Biochemist: The target is ribose-phosphate pyrophosphokinase from Alphaproteobacteria: MFDPIEVRELLIGAARAGNALTYSQMLRLLGYRFTRPKMRALCKVLDSIDQDGRVAGEPDLAVLVVRQSDGLPGQGWFVARSHLAETMKGTWPLDWEGADAKAYVKLHQEQAFEYWRER

The starting design is a 79-residue minibinder: GRTLEELKEMLLEDDEKYEEAYKEILRLAGERLGEEKKKEYSEKMFEEGTEAFVKDTSESWKQLKEVIDELVYLLKKAQ

Folding the sequences together gives this model.
């Protein structure tokens, strides 16, 4: 079971540094090996952190956790975010691996970097 | 114990037995191939496993399978 406080602290640290983290880096920093249940649990905690952050008026943090292969969040991030009514009002990418997805992700990562850089 | 083919199936298809198979196949890697190979395949399986999960495409899962197949091949040769 992941400690959401510890996970959030790692994400804030990455935001302050202006860096993304890979899913494998997250597991290593948290002291875990890969298993499918562990990955599901990690993605669930990431989603809950963003739900709480949105209530608090903070930018998304899970967008900082990315695939090593292409620097984009996993499919689960896009699925979870697609359920947000506010997200569907904007420039939501149709292809979750293309240039529009990369631009969308970069924009939201930069919002997190800007917010946490001075906090 | 488990045969190499059983370990391969557990690693690719069985969430409940994944951790058991992971520990055993890497124990065999250390025993038969040495600590450097054990570390190499531990890292490859870790990276490819996380990538396969988060991309969740036929190609990404094939990449993980190829790493596991390679390790099983080496373990059979070193037997």
């Amino acid at each position: 079971m992941f400690d959401p406080i510890e996970v959030r602290e790692l994400l804030i640290g990455a935001a302050r540094a202006g860096n993304a983290l890979t899913y494998s880096q997250m597991l290593r920093l948290l002291g875990y090996r890969f298993t499918r249940p562990k990955m599901r649990a990690l993605c669930k905690v990431l989603d809950s952190i963003d739900q709480d952050g949105r209530v608090a008026g903070e930018p998304d943090l899970a967008v900082l956790v990315v695939r090593q292969s292409d620097g984009l969040p996993g499919q689960g991030w896009f699925v979870a975010r697609s359920h947000l009514a506010e997200t569907m009002k904007g420039t939501w990418p149709l292809d979750w691996e293309g240039a529009d997805a990369k631009a969308y992700v970069k924009l939201h990562q930069e919002q997190a970097f800007e917010y946490w850089r001075e906090r | 114990g488990r045969t190499l083919e059983e370990l391969k199936e557990m690693l690719l298809e069985d969430d409940e037995k994944y951790e058991e198979a992971y520990k055993e196949i890497l124990r065999l890697a250390g025993e038969r191939l040495g600590e450097e190979k054990k570390k190499e395949y531990s890292e490859k399986m870790f990276e490819e496993g996380t990538e396969a999960f988060v991309k969740d495409t036929s190609e990404s899962w094939k990449q993980l399978k190829e790493v596991i197949d390679e390790l099983v091949y080496l373990l059979k040769k070193a037997q």

Where do they meet?

Structural biologist: Mainly the binder's second and third helices face a target surface where Tyr23, Leu27, Phe34 and Met39 lie among Arg28, Arg33, Arg36, Arg40 and Arg67. All structures and outcomes here are computed predictions, untested by experiment.

Biochemist: Binder Phe53, in helix 3, touches target Phe34, Arg36, Met39 and Arg40. What does p.Phe53Ile do?

Structural biologist: It gives a much poorer predicted binder, with no reliable placement on the target. Isoleucine probably cannot fill the space occupied by the broad ring.

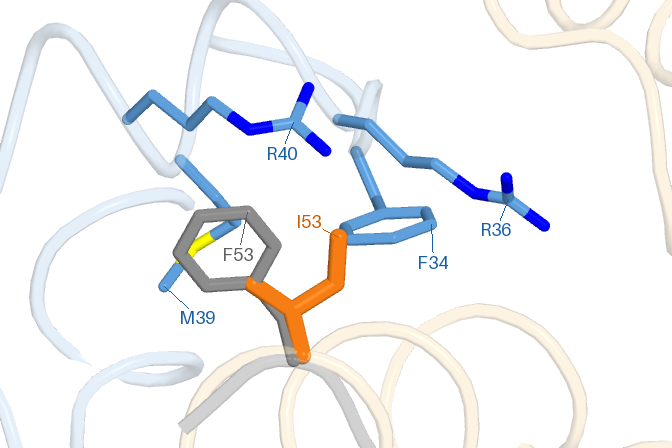
The p.Phe53Ile edit, old side chain gray and new orange, with target Phe34, Arg36, Met39 and Arg40 in blue. In every panel, a dashed line is a polar contact in that particular model; a bond that most other predictions lack is treated as absent in the text.

Biochemist: What about p.Glu13Asp + p.Lys23Glu? In helix 1, Glu13 grazes target Arg36; in helix 2, Lys23 has no persistent partner.

Structural biologist: The pair brings a predicted gain and becomes the current lead. Asp13 stays marginal, while Glu23 forms a salt bridge with target Arg33. The charge reversal plausibly helps, though neither edit is isolated.

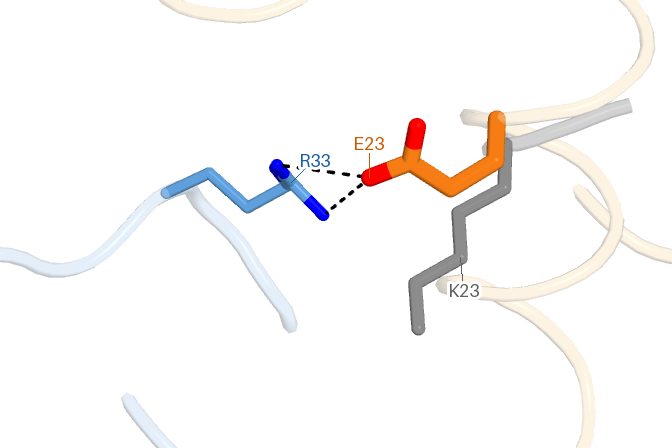
The p.Lys23Glu edit beside target Arg33.

Biochemist: Binder Thr50, in helix 3, meets target Ser24 and Phe34. How does p.Thr50Val fare?

Structural biologist: The calculation favors it, so it joins the current lead. Valine keeps those contacts and adds target Tyr23 and Met39. Replacing a hydroxyl with a methyl likely suits this largely nonpolar patch.

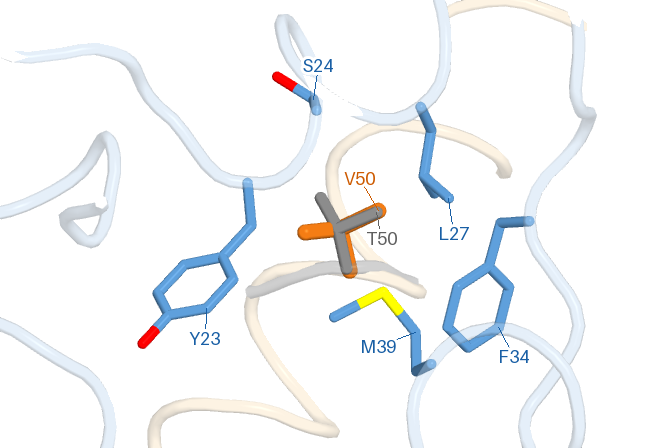
The p.Thr50Val edit among target Tyr23, Ser24, Leu27, Phe34 and Met39.

Biochemist: And p.Glu23Asn + p.Glu51Gln? Binder Glu23 pairs with target Arg33, while Glu51, in helix 3, lies against target Arg67 and Gln68 and hydrogen-bonds to Gln68 and Ser69.

Structural biologist: That is a large predicted loss. Asn23 hydrogen-bonds to Arg33, Gln51 retains only a bond to Ser69, and binder Val54 loses its backbone bond to target Gln75. Removing negative charge probably hurts on this basic surface, but either edit could be responsible.

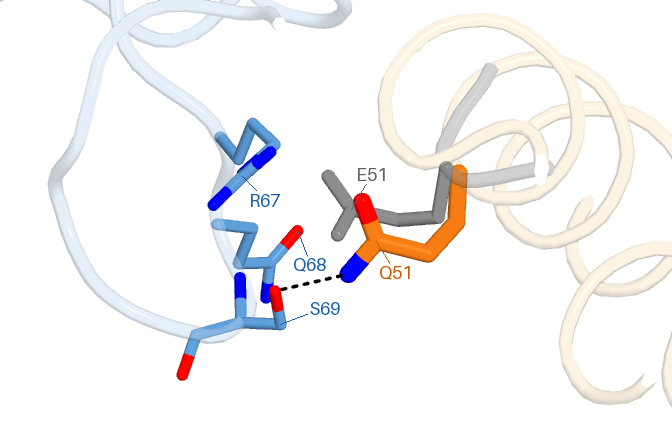
The p.Glu51Gln edit with target Arg67, Gln68 and Ser69.

Biochemist: In helix 3, Phe46 covers target Ser24, Leu27, Arg28, Arg33 and Phe34. What happens with p.Phe46Asp?

Structural biologist: It is strongly disfavored by the calculation, and no convincing arrangement emerges. Even near arginines, a short acid apparently cannot replace a large hydrophobic ring.

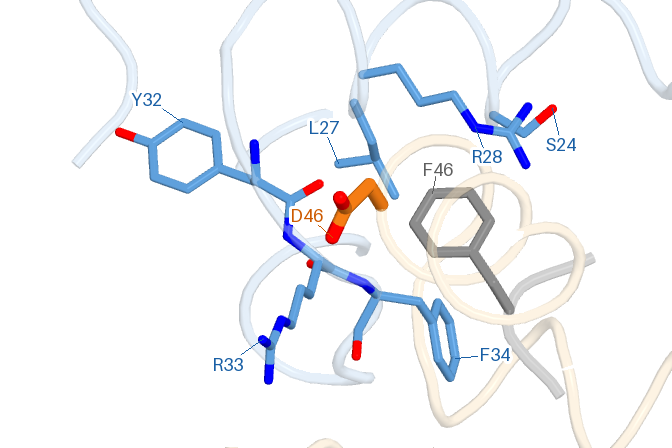
The p.Phe46Asp variant overlaid on the earlier design's pose, near target Ser24, Leu27, Arg28, Arg33 and Phe34.

Biochemist: Take p.Tyr18Phe + p.Val50Ser. Tyr18, in helix 2, touches target Phe34 and Thr35, and binder Val50 occupies that nonpolar patch.

Structural biologist: This variant is a far poorer predicted binder. Phe18 keeps only target Phe34, and Ser50 only target Ser24, although contacts appear elsewhere. Reduced packing is a likely cause, with each edit's share unknown.

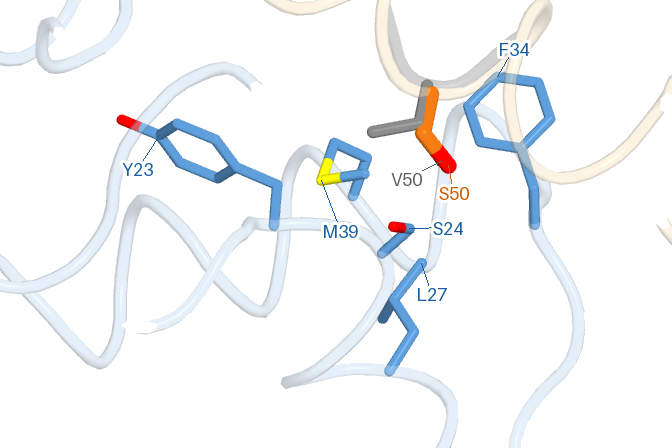
The p.Val50Ser edit among target Tyr23, Ser24, Leu27, Phe34 and Met39.

Biochemist: Gly49, in helix 3, hardly reaches target Phe34. What comes of p.Gly49Ser?

Structural biologist: A better predicted binder, which becomes the current lead. Serine rests against Phe34, perhaps filling a small gap, and may steady the helix relative to glycine. Some packing against target Arg33 and Arg36 disappears elsewhere.

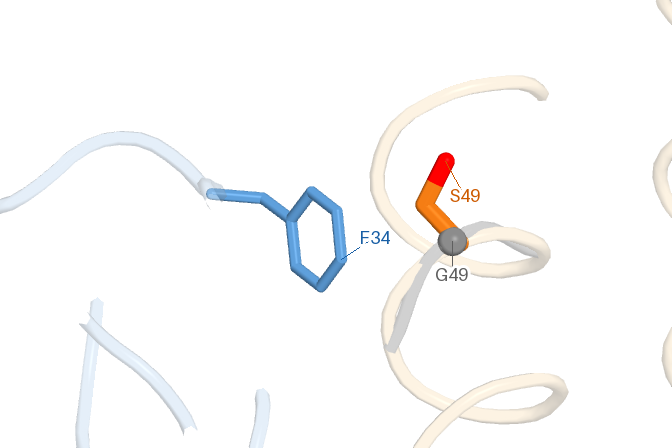
The p.Gly49Ser edit beside target Phe34.

Biochemist: Nearby, binder Glu47 hydrogen-bonds to target Ser24 and forms a salt bridge with target Arg28. Does p.Glu47Asp matter?

Structural biologist: It produces a predicted loss. Both interactions survive, so they do not explain it, though binder Tyr18 loses touch with target Thr35.

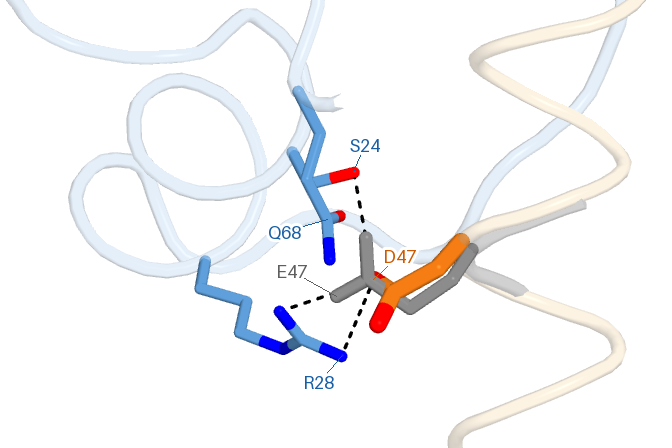
The p.Glu47Asp edit with target Ser24, Arg28 and Gln68.

Biochemist: With binder Ser49 against target Phe34, how does p.Ser49Met compare?

Structural biologist: The calculation disfavors it. Methionine still meets Phe34, but may be too bulky for the gap.

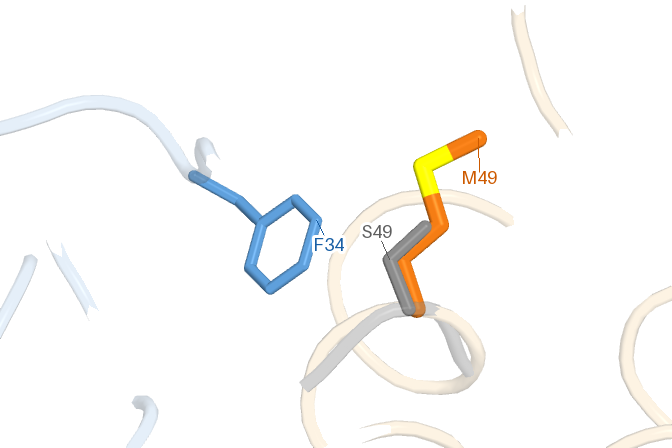
The p.Ser49Met edit beside target Phe34.

Biochemist: What about p.Glu19Asp + p.Lys55Glu? Glu19, in helix 2, touches target Thr35, and Lys55, in helix 3, lies along target Arg67.

Structural biologist: The predicted loss is large. Asp19 adds a salt bridge to target Arg33 and Glu55 a hydrogen bond to target Ser69, yet binder Val54 loses its backbone bond to target Gln75. The new attractions may shift the binder's seating.

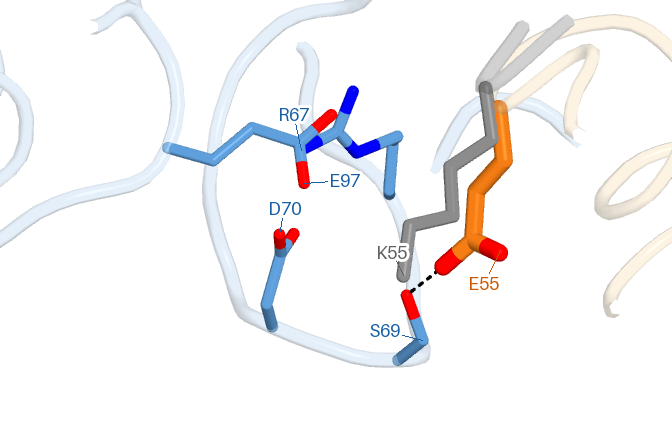
The p.Lys55Glu edit with target Arg67, Ser69, Asp70 and Glu97.

Biochemist: Consider p.Asp15Met + p.Glu51Arg. Asp15, in helix 2, forms salt bridges with target Arg36 and Arg40 and touches Pro37; binder Glu51 engages the target's Arg67 to Ser69 loop.

Structural biologist: The calculation strongly disfavors this variant and cannot place it reliably. Losing both acids while adding a positive charge probably conflicts with the target's arginines.

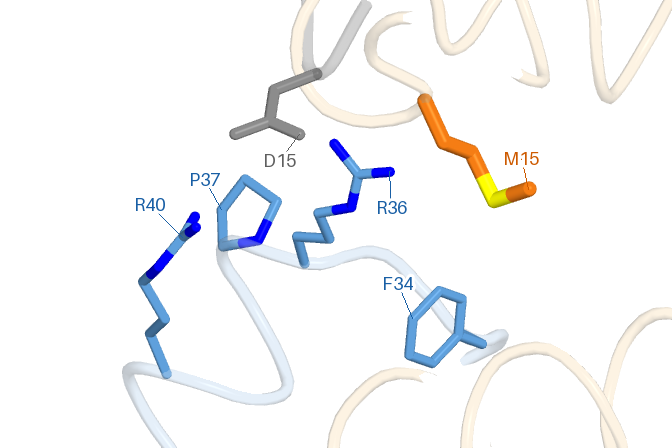
The p.Asp15Met edit with target Phe34, Arg36, Pro37 and Arg40.

Biochemist: And p.Asp15Gly + p.Glu19Arg, replacing that same bridging aspartate and the glutamate against target Thr35?

Structural biologist: Together they make a poorer predicted binder. Gly15 only brushes the target, and Arg19 sits near target Arg33. Lost salt bridges and charge repulsion could both contribute.

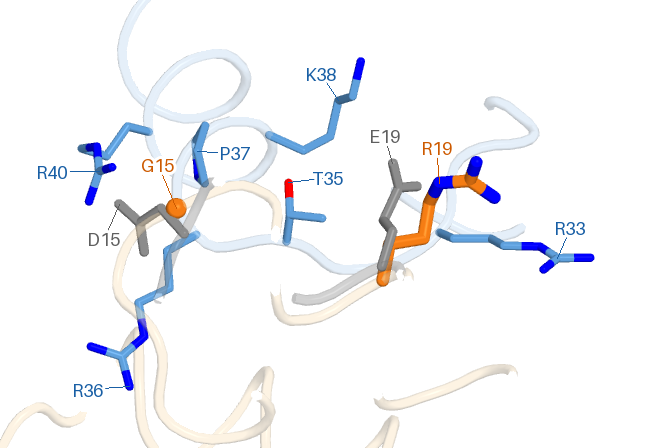
The p.Asp15Gly + p.Glu19Arg edits with target Arg33, Thr35, Arg36, Pro37 and Arg40.

Biochemist: Binder Lys55 contacts target Arg67, and Trp61, in helix 4, skims target Arg36. What does p.Lys55Phe + p.Trp61Glu give?

Structural biologist: A predicted loss. Phe55 spreads over target Arg67, Ser69 and Asp70, while Glu61 finds no lasting partner. The ring may suit that polar loop poorly, or removing tryptophan may disturb the binder's fold.

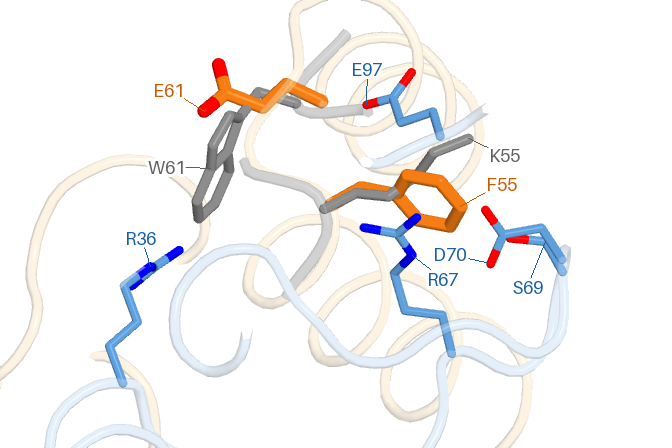
The p.Lys55Phe + p.Trp61Glu edits with target Arg36, Arg67, Ser69 and Asp70.

Biochemist: How about p.Tyr18Leu, where the binder's ring meets target Phe34 and Thr35?

Structural biologist: It is a much poorer predicted binder. Leucine reaches both residues, so the contacts offer little explanation; tyrosine's shape or hydroxyl may matter.

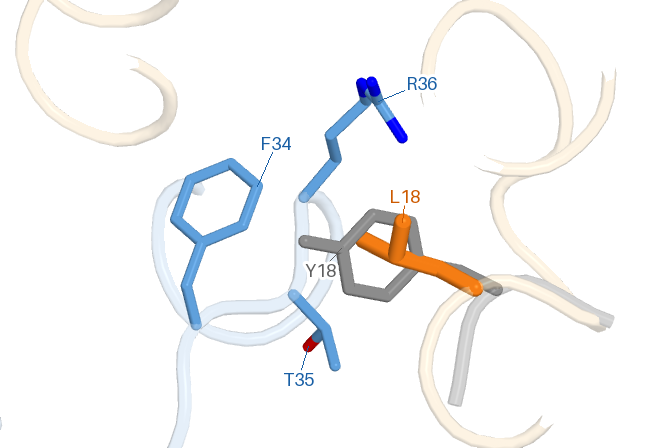
The p.Tyr18Leu edit with target Phe34, Thr35 and Arg36.

Biochemist: Asp14, in a binder loop, just grazes target Arg36. What follows from p.Asp14Ser?

Structural biologist: Predicted binding is essentially unchanged, and the current lead stays. Serine is equally peripheral, which may explain the tolerance despite shifts in neighboring contacts.

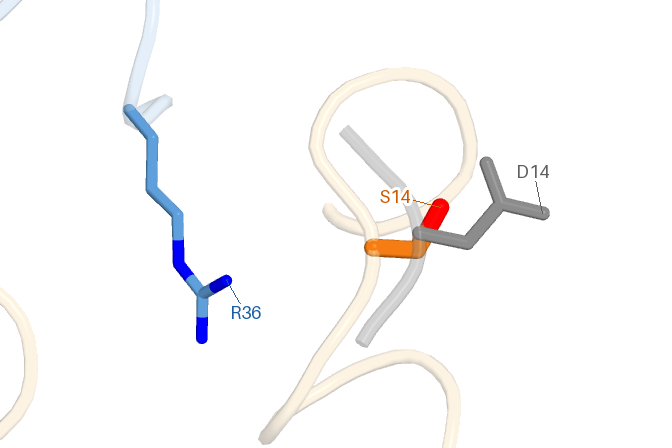
The p.Asp14Ser edit beside target Arg36.

Biochemist: What of p.Asp15Pro, at the aspartate contacting target Arg36, Pro37 and Arg40?

Structural biologist: A large predicted loss results. Proline touches Arg36 but makes no salt bridges. As with the other replacements here, the missing charge probably counts, and proline may also constrain the backbone.

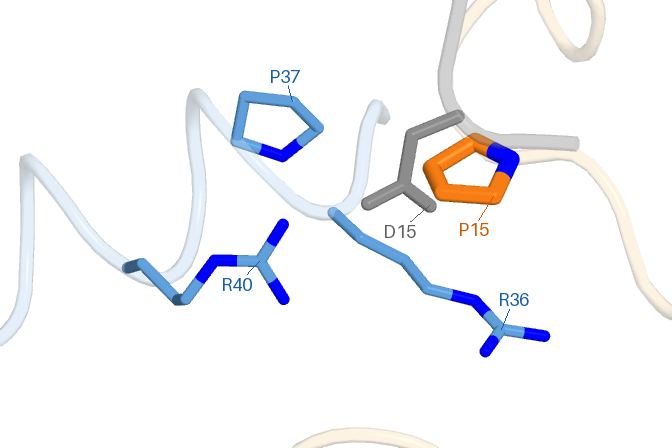
The p.Asp15Pro edit with target Arg36, Pro37 and Arg40.

Biochemist: And p.Ser49Val, at the serine against target Phe34?

Structural biologist: It is heavily disfavored by the calculation. The Phe34 contact persists, but valine branches close to the backbone, which may crowd this spot and strain the helix more than flexible methionine does.

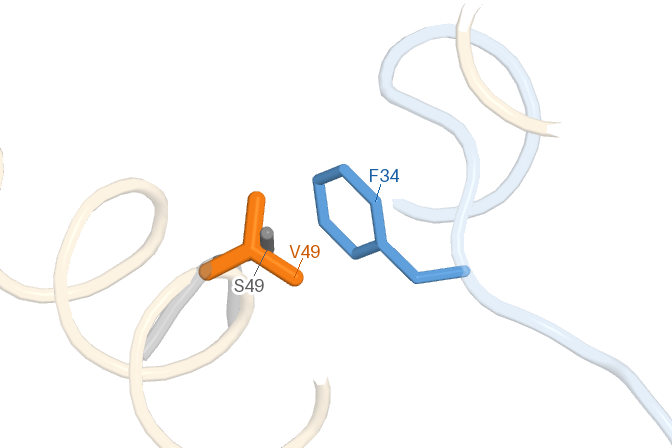
The p.Ser49Val edit beside target Phe34.

Biochemist: Which design comes out best overall?

Structural biologist: The one carrying p.Glu13Asp + p.Lys23Glu + p.Gly49Ser + p.Thr50Val, a far better predicted binder than the start, with a confidently modelled interface: GRTLEELKEMLLDDDEKYEEAYEEILRLAGERLGEEKKKEYSEKMFEESVEAFVKDTSESWKQLKEVIDELVYLLKKAQ

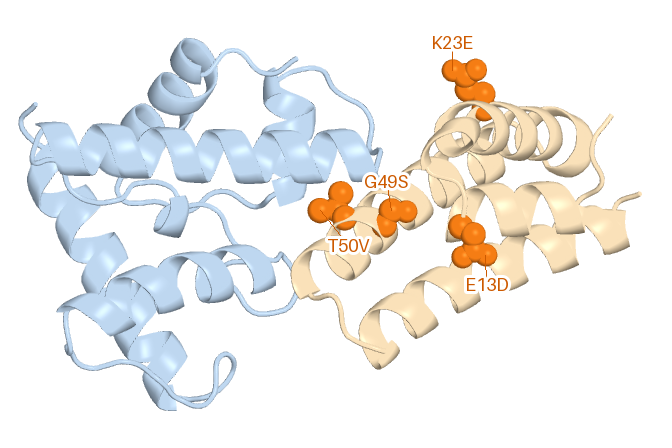
The final complex, target pale blue and binder pale orange, with side chains that differ from the start as orange spheres.

Biochemist: So what does this target want from a binder?

Structural biologist: The predictions favor a hydrophobic center ringed by acids. Around target Phe34, they prefer the binder's aromatic Tyr18, Phe46 and Phe53, nonpolar Val50 and small Ser49. At the rim, they favor binder Asp15 facing target Arg36 and Arg40, and the longer acid, Glu47, facing target Arg28. Binder Glu23 by target Arg33, and binder Glu51 and Lys55 by the target's Arg67 loop, also appear useful, though that evidence comes from paired edits. The backbone bond from binder Val54 to target Gln75 looks worth preserving.

They argue against replacing the aromatic rings, putting bulky or branched side chains at binder position 49, or removing the acids that face arginines. Adding negative charge is not automatically favored, particularly when it displaces hydrophobic packing.